The starting design is a nanobody that sits against a helix and the neighbouring loops of a bacterial response regulator receiver domain-containing protein. The structures and binding outcomes described here all come from a predictive model, and none is measured.

Target sequence: MANKLPLIAVVDDEEAICRALKRLIVASHLDVATFPSGQAFLDSLQATRPDCLVLDLHMPGLSGLDVLRALTDAGQRIPAIIITGRDEPASRALCLAAGALAYLPKPLDQAKLLRTIGEAVSDVSGHVE

Starting nanobody: EVQLLESGGGEVQPGGSLRLSCAASGFSLRYYFMSWYRQAPGKQREWVSIISDRGKTVYAESVKGRFTISRDNAKNTLYLQMSSLRAEDTAVYYCARTDPLTGPDSDLIYRLYWGQGTLVTVKP

Backbone model:
């Protein structure tokens, strides 16, 4: 019986970002599913629940903040890492208050992202913070 | 009309305490993310604390453990309880309401509505 790898959802409307993150995450021995919109991700929850969410903040339709709020309203406790190419004064505070685990400005530090994903899929992070 | 009116500022000795209030009118604050910001002389306005519409609180590292954000929905009032005050806490403190913006190509994900501010001075 195969061990199940943690599933990472990547939500970004830029296809190139989804491809780059998919390559990085797969290379780190994690499963990944990519979604081109917040709504596509939310719809997927009917069938599959990821262990961690990497979520772009600025997207057409539902923003990353909208997705965070929707998860909270639905009682879903999926650790979410916000990524953004536009770091504005209130954005970090809003995302954290909306339930994000972390907030990482683009361009992404790959090592920081992978460490943060590791913390999200592990219960060790609850002891040190 | 949306209005936010801060009060409770003043002079205090190092190590002292103050409680700031922000009276909201024109909306019910329980449905919004509410925040405190501050602006020290010659510096950019910086975030201090936020409380979500569901009551989750987050604090800037510089104030964690010393400041507490809260709200009283019946009085439509936001609070910031400040303790262990230091000279670097001297600033004008602003209450803010955050409106999420939704749209296909929005450059911003939120809009802030600001109060007028209340001055906190920590003296030697």
């Amino acid at each position: 019986m195969a061990n199940k790898l943690p599933l990472i959802a990547v939500v970004d409307d830029e296809e190139a970002i989804c491809r780059a993150l998919k390559r990085l995450i797969v290379a780190s021995h994690l499963d990944v599913a990519t979604f081109p919109s917040g709504q596509a991700f939310l719809d997927s929850l009917q069938a599959t629940r990821p262990d961690c969410l990497v979520l772009d903040l600025h997207m057409p339709g539902l923003s990353g903040l909208d997705v965070l709020r929707a998860l909270t309203d639905a009682g879903q406790r999926i650790p979410a890492i916000i990524i953004t190419g536009r770091d504005e004064p209130a954005s970090r505070a809003l995302c954290l208050a909306a339930g994000a685990l972390a907030y990482l400005p683009k361009p992404l530090d790959q090592a920081k992202l992978l460490r943060t994903i590791g913390e999200a899929v592990s219960d060790v992070s609850g002891h040190v913070e | 009309e949306v209005q936010l009116l801060e009060s409770g500022g003043g002079e205090v000795q190092p190590g002292g305490s103050l409680r700031l209030s922000c009276a909201a009118s024109g909306f019910s604050l329980r449905y919004y993310f509410m925040s405190w910001y501050r602006q020290a002389p010659g510096k950019q306005r910086e975030w201090v604390s936020i409380i979500s519409d569901r009551g989750k609180t987050v604090y800037a590292e510089s104030v964690k453990g010393r400041f507490t954000i809260s709200r009283d929905n019946a009085k439509n009032t936001l609070y910031l309880q400040m303790s262990s005050l230091r000279a670097e806490d001297t600033a004008v403190y602003y209450c803010a309401r955050t409106d999420p913006l939704t749209g296909p190509d929005s450059d911003l994900i939120y809009r802030l509505y600001w109060g007028q501010g209340t001055l906190v001075t920590v003296k030697p």

Numbering is sequential along each chain and follows no antibody scheme. The target helix presents A90, A93, L94, L96, A97 and A98, a nonpolar surface covered by the binder's F33 (CDR1), W47 (framework), I50, S52, K56 and V58 (CDR2), and T98 and Y110 (CDR3). To one side, binder D53 and R54 in CDR2 form salt bridges with target R69 and D73. CDR3 also reaches the target's loops, where binder D107 pairs with R86 and binder I109 rests on L57 and H58. Each mutant is made from, and compared with, the best design so far, called the parent.

V58G removes a CDR2 side chain that lies against target L96 and A97. The mutant is far inferior by the score, and the model cannot place it reliably on the target. Glycine gives up nonpolar contact and loosens the backbone, and either effect could explain the loss.

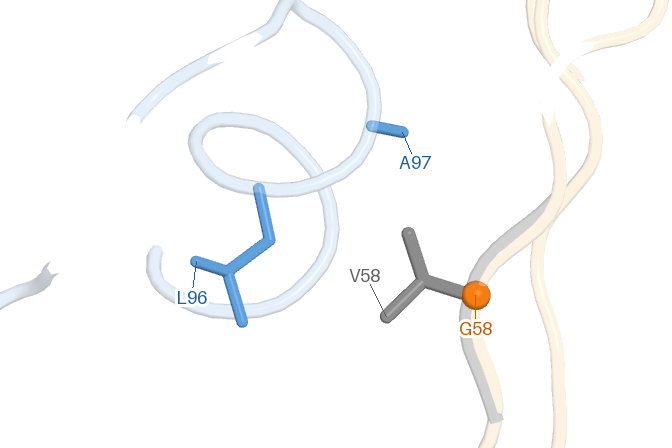
V58G overlaid on the parent's pose beside target L96 and A97, with the old side chain in gray, the new residue in orange and the target's residues in blue. Throughout, dashed lines are the polar contacts of just the one model drawn; the text follows the consensus of the predictions, so the two can differ.

I50W and R54K come together in CDR2. In the parent, I50 touches target A93, L94 and A97, while R54 leans on target T72 and pairs with D73. The score puts this mutant far below the parent. No dependable pose emerges. Tryptophan may crowd the helix, and lysine may keep the charge without reproducing arginine's geometry, but the two effects are not separated.

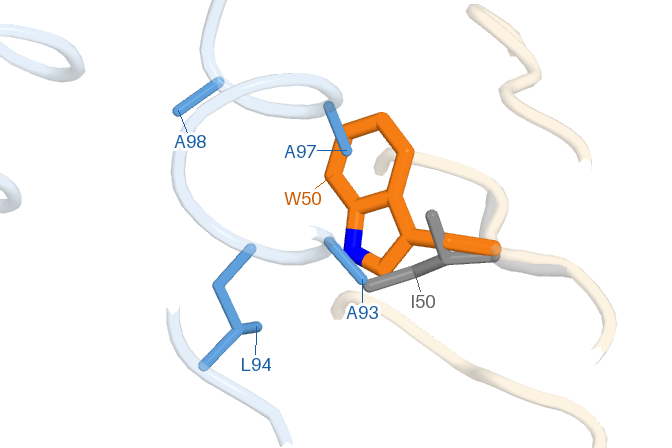
I50W overlaid on the parent's pose, with target A93, L94, A97 and A98.

F33W enlarges the CDR1 ring that covers target L94, A97 and A98. By the score, the result is far inferior, and its placement is uncertain. Since the substitution stands alone, a reasonable inference is that the larger indole fits poorly where a phenyl ring lies close against the helix.

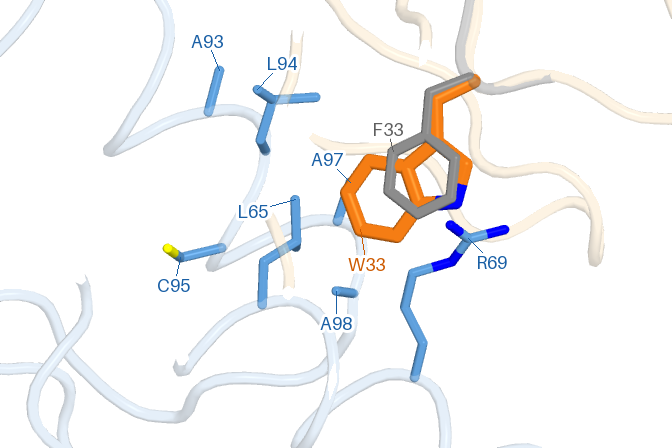
F33W superimposed on the parent's pose, among target residues including L94, A97 and A98.

K56H replaces a CDR2 lysine that rests on target A97. The mutant proves far inferior to the parent and has no well-defined docking position. Lysine's long, flexible chain may lie along the helix in a way that a short, mostly neutral ring cannot, although so modest a contact does not readily explain the size of the drop.

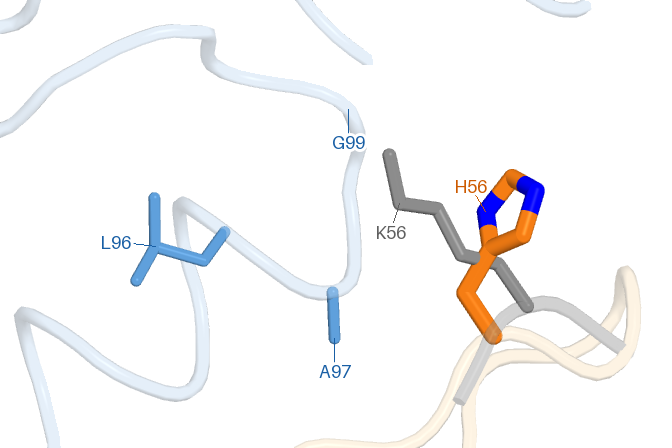
K56H beside target L96, A97 and G99.

K56W and V58M put larger, more greasy side chains where the binder's lysine meets target A97 and its valine meets L96 and A97. The parent is far superior by the score. The mutant's pose is too uncertain to yield contacts. Extra bulk may be hard to accommodate at this end of the helix, though either substitution could be responsible.

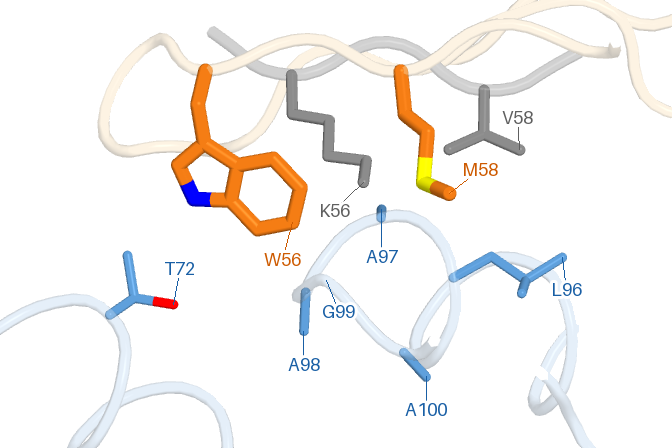
K56W and V58M near target T72, L96, A97 and A98.

F33W is next combined with D107E and I109V. Binder F33 covers target L94, A97 and A98, binder D107 holds R86 through a salt bridge and a backbone hydrogen bond, and binder I109 touches L57 and H58. This combination scores as far inferior, with no trustworthy pose. F33W alone already causes a large drop, so little can be learned about the CDR3 substitutions.

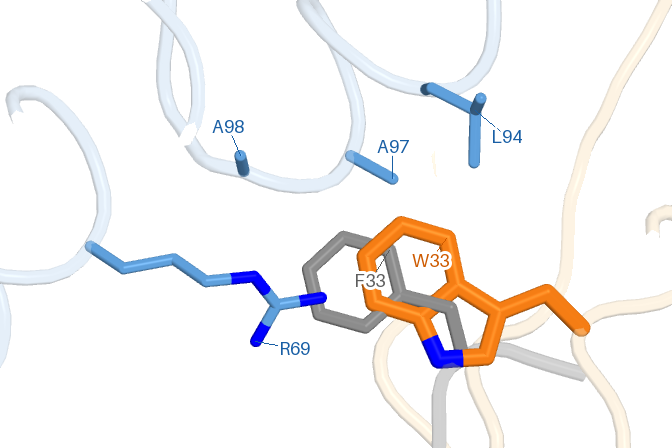
F33W with target R69, L94, A97 and A98.

L108N, I109L and L112Y all fall in CDR3. Of the old residues only I109 has steady partners, target L57 and H58. The mutant is inferior by the score. Binder L109 keeps both partners, Y112 reaches target A90, and N108 makes no lasting contact. These contacts do not account for the decline.

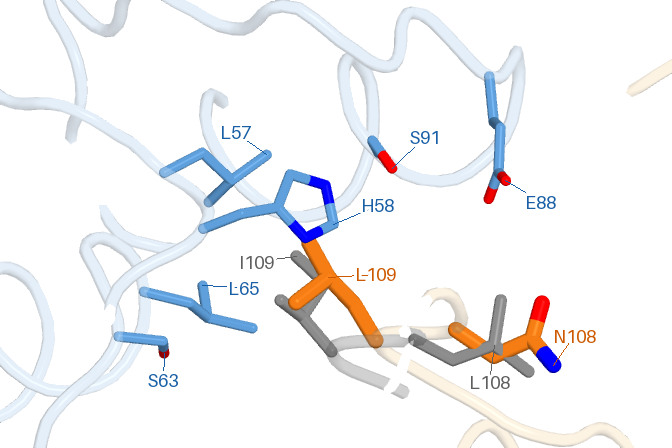
I109L and L108N among target L57, H58, S63, L65, E88 and S91.

L108N alone puts a polar side chain in place of a leucine that has no consistent contact with the target. It is superior by the score and becomes the parent. Binder N108 only grazes target R86, but nearby binder S106 gains a backbone hydrogen bond to target H58 and settles against H58 and M59. The benefit is probably indirect, through the shape of CDR3. It also suggests that the preceding decline involves I109L, L112Y or both.

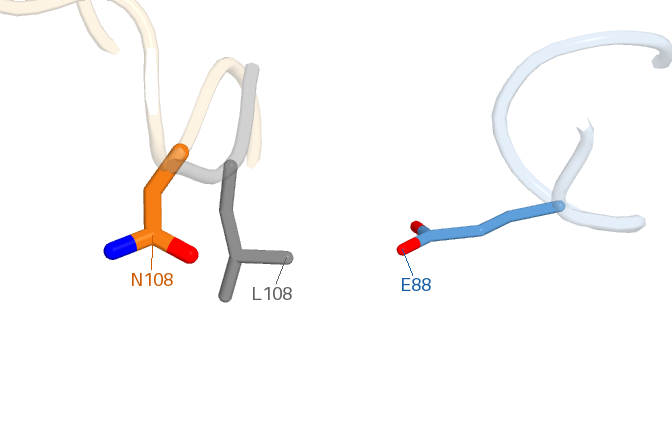
L108N shown with target E88.

I50F and D107E alter the isoleucine now lying on target A93 and L94 and the aspartate paired with target R86. The mutant comes out far inferior, and no reliable complex is predicted. A rigid ring may crowd the helix, or the longer acid may misalign the salt bridge; neither is tested alone.

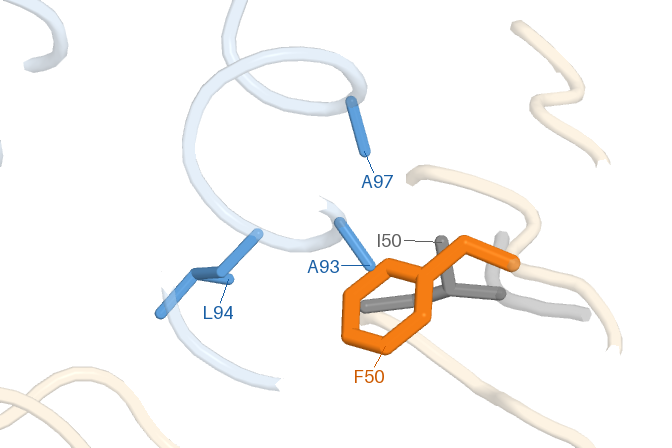
I50F facing target A93, L94 and A97.

T98V, T102K and P104L are made together in CDR3. Binder T98 touches target L94, T102 contacts and hydrogen-bonds to target D66, and P104 brushes target P60 and G61. By the score this mutant is superior, and all three substitutions are carried forward. V98 stays on target L94, K102 only skims target G61 and D66, and L104 has no steady partner. Binder K56 gains a hydrogen bond to the backbone of target L96, while binder D53 loses its salt bridge to R69 and binder S106 lets go of H58. Valine plausibly suits a leucine neighbour better than threonine does, but no single substitution can be credited.

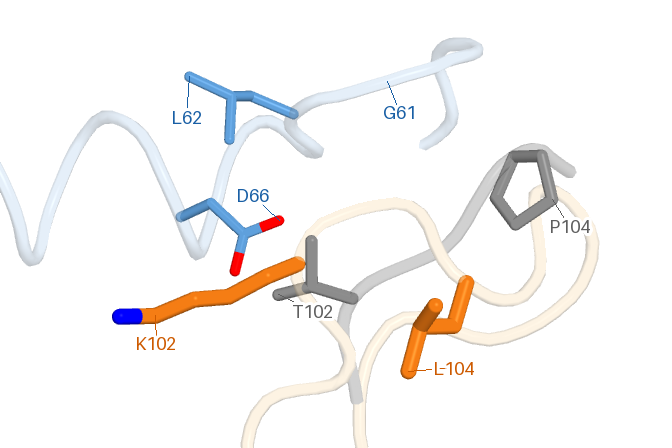
T102K and P104L near target G61, L62 and D66.

F33Y, V58S and P100R span all three CDRs. In this parent, F33 meets target R69, L94, A97 and A98, V58 meets target A93, L96 and A97, and P100 lightly touches target D66 and R69. The outcome is far inferior by the score, with the pose unresolved. Hydroxyls on a nonpolar surface could be costly, as could an arginine close to target R69.

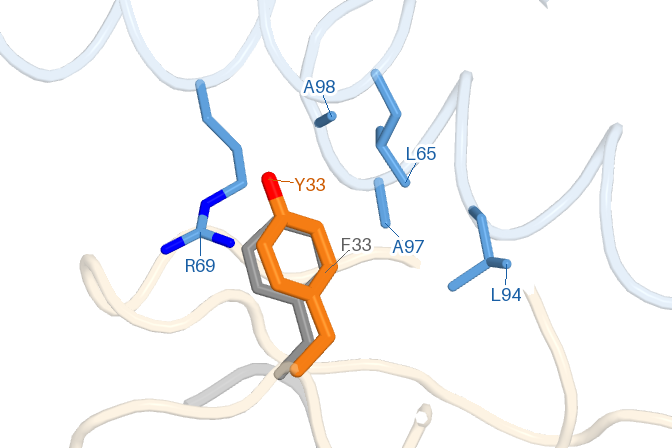
F33Y with target L65, R69, L94, A97 and A98.

V98I, I109P and Y110F change nonpolar contacts in CDR3. Binder V98 and Y110 both rest on target L94, and I109 now nestles among target L57, H58, S63, L65 and S91. The score falls far below the parent's, and the model settles on no clear arrangement. Proline is a plausible cause, since it restricts the backbone and removes a well-surrounded side chain, but the other substitutions may contribute.

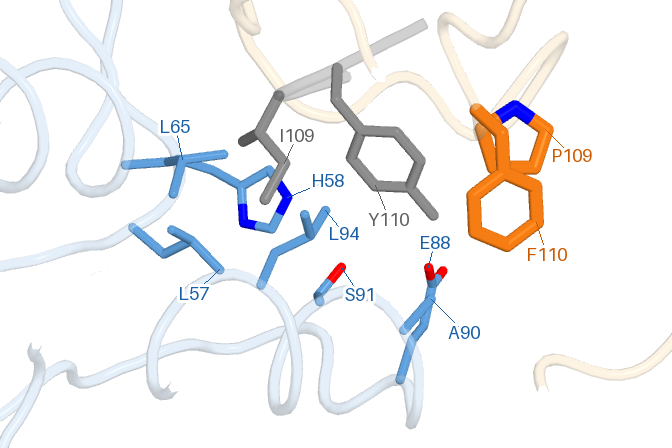
I109P and Y110F overlaid on the parent's pose, near target L57, H58, L65, S91 and L94.

F33Y, S52F and R54S affect the ring over target R69, L94, A97 and A98, the serine against target A97, and the arginine on target T72 and D73. This mutant is far inferior by the score and cannot be placed with confidence. Serine cannot keep the salt bridge to target D73, and phenylalanine may be too large for binder position 52, so several causes are possible.

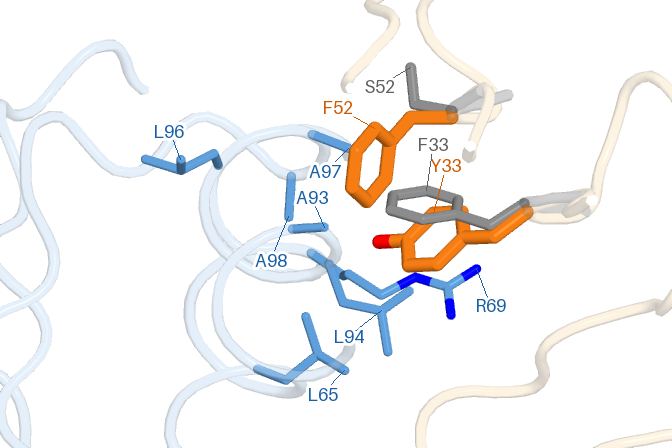
F33Y and S52F superimposed on the parent's pose, near target R69, L94, A97 and A98.

F33Y is paired with S106Y. The binder's phenylalanine covers target R69, L94, A97 and A98, and its serine makes only glancing contact with target M59, P60 and R86. The pair is inferior by the score. Y33 keeps the same partners, and Y106 lies against target H58, M59 and P60, so the contacts offer no clear reason. Tyrosine can evidently occupy position 33 in a modelled complex, which suggests that the larger drops with F33Y owe something to the accompanying substitutions.

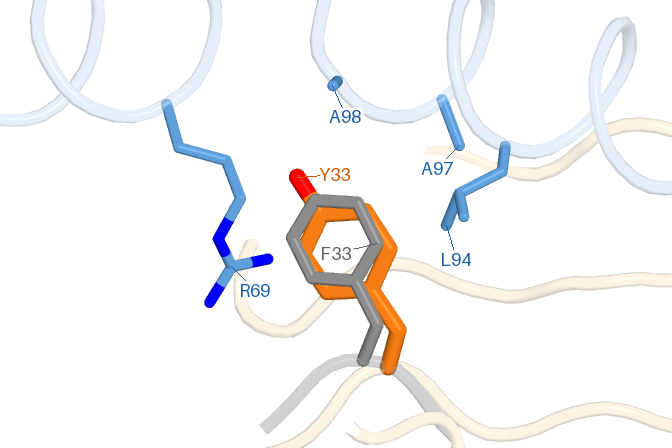
F33Y against target R69, L94, A97 and A98.

P100F and K102T replace a proline that just reaches target D66 and R69 and a lysine that just reaches target G61 and D66. The mutant scores as superior and takes over as the parent. F100 fits against target L65, R69 and L94, and the restored T102 again contacts and hydrogen-bonds to target D66. Binder S106 regains its backbone hydrogen bond to target H58 and rests on M59 and P60, while binder F33 loses touch with R69. The new ring probably helps by bridging two target helices, although its share cannot be separated from the threonine's.

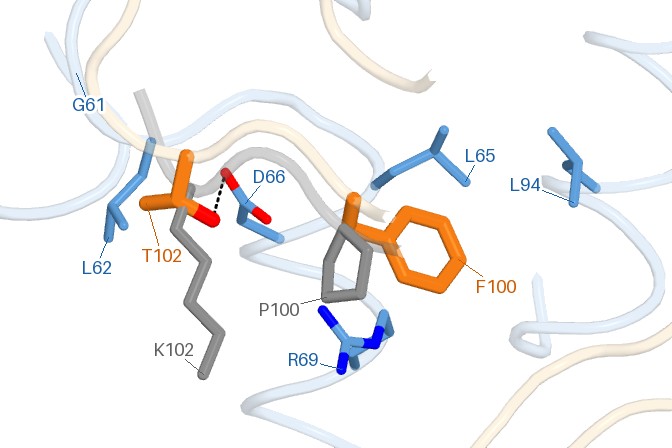
P100F and K102T among target G61, L62, L65, D66, R69 and L94.

I50M, F100V and S106D follow. Binder I50 touches target A93 and L94, F100 spans target L65, R69 and L94, and S106 engages the target loop from H58 to P60. By the score, the mutant is inferior. M50 adds target A97, V100 no longer reaches L94, and D106 keeps the loop contacts but brings its negative charge near target D13. Elsewhere, binder D53 pairs with target R69 again and binder Y110 gains E88 and A90, while binder W47 loses P89 and A90 and binder K56 loses its hydrogen bond to L96. The smaller side chain at 100 and the charge repulsion may outweigh the gains.

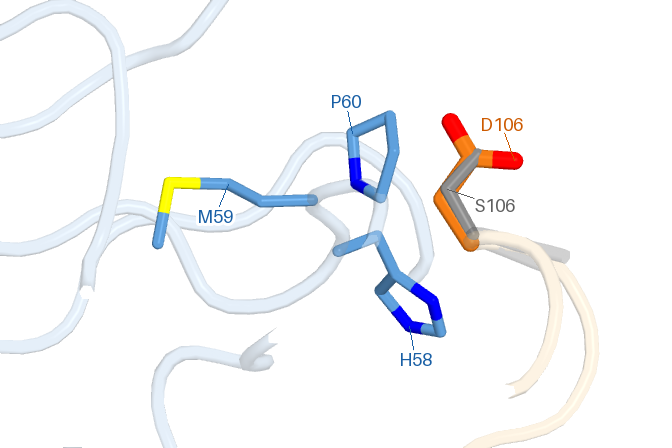
S106D beside target H58, M59 and P60.

G103E and Y110Q replace a CDR3 glycine, hydrogen-bonded backbone to backbone with target G61, and the tyrosine on target L94. The parent is far superior by the score, and the mutant has no credible pose. A side chain at 103 may obstruct the close approach of the two loops, and glutamine may cover the leucine poorly.

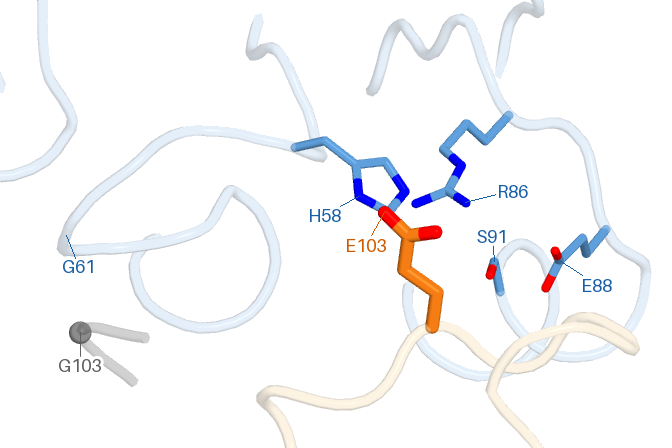
G103E overlaid on the parent's pose, with target H58, G61, R86, E88 and S91.

F33E, V58Y and F100G alter the binder's contacts with the helices: F33 on target A97 and A98, V58 on target A93, L96 and A97, and F100 on target L65, R69 and L94. The result is far inferior by the score, and its docking is undetermined. Removing two rings, placing a charge against alanines and enlarging position 58 could each disrupt the fit.

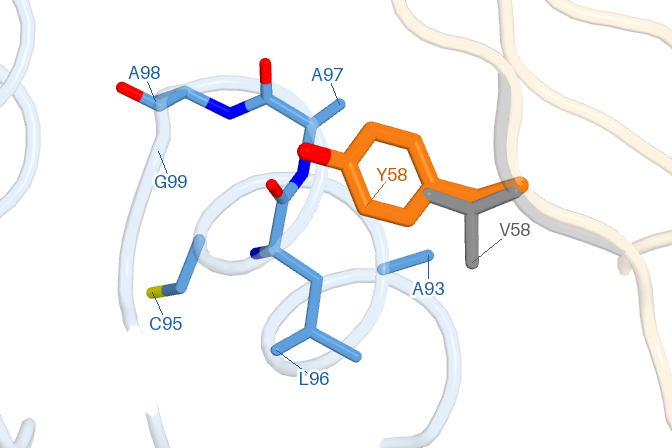
V58Y superimposed on the parent's pose, near target A93, L96 and A97.

The best design overall is the mutant made by P100F and K102T. It differs from the start by T98V, P100F, P104L and L108N, with position 102 back at threonine. It is far superior to the start by the score, and its interface is predicted with confidence.

Final nanobody: EVQLLESGGGEVQPGGSLRLSCAASGFSLRYYFMSWYRQAPGKQREWVSIISDRGKTVYAESVKGRFTISRDNAKNTLYLQMSSLRAEDTAVYYCARVDFLTGLDSDNIYRLYWGQGTLVTVKP

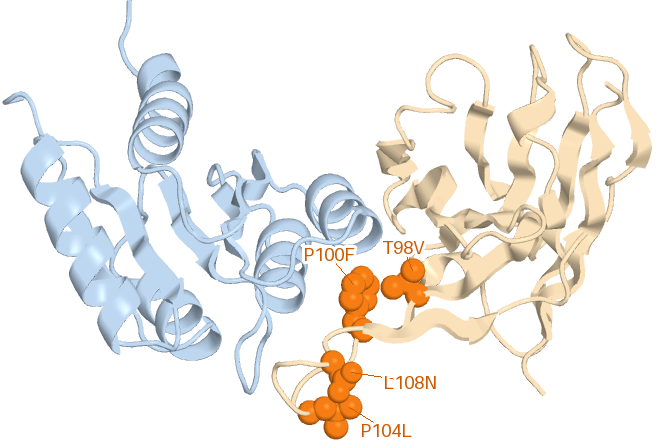
The whole final complex, with the target in pale blue, the binder in pale orange and the side chains that differ from the start as orange spheres.

Against this target, the predictions favor a closely fitted nonpolar cover for the helix from A93 to A98. The binder supplies it with phenylalanine at 33, tryptophan at 47, branched aliphatic residues at 50, 58 and 98, a small residue at 52, a flexible lysine at 56 and tyrosine at 110. The evidence is most direct for F33, K56 and V58, each of which is substituted alone. In CDR3, the favored design has an aromatic residue at 100 reaching target L65, R69 and L94, isoleucine at 109 beside target L57 and H58, and asparagine at 108, which seems to act through loop shape.

Around that core, the predictions favor keeping the polar links from binder R54 to target D73, D107 to R86 and T102 to D66, along with the backbone hydrogen bonds from binder G103 to target G61 and S106 to H58. They disfavor tryptophan at binder position 33, histidine at 56 and glycine at 58. Less certainly, because these changes come only in combinations, they also disfavor extra bulk at 50, 52, 56 or 58, proline at 109, glutamine at 110, and acidic residues at 33, 103 or 106.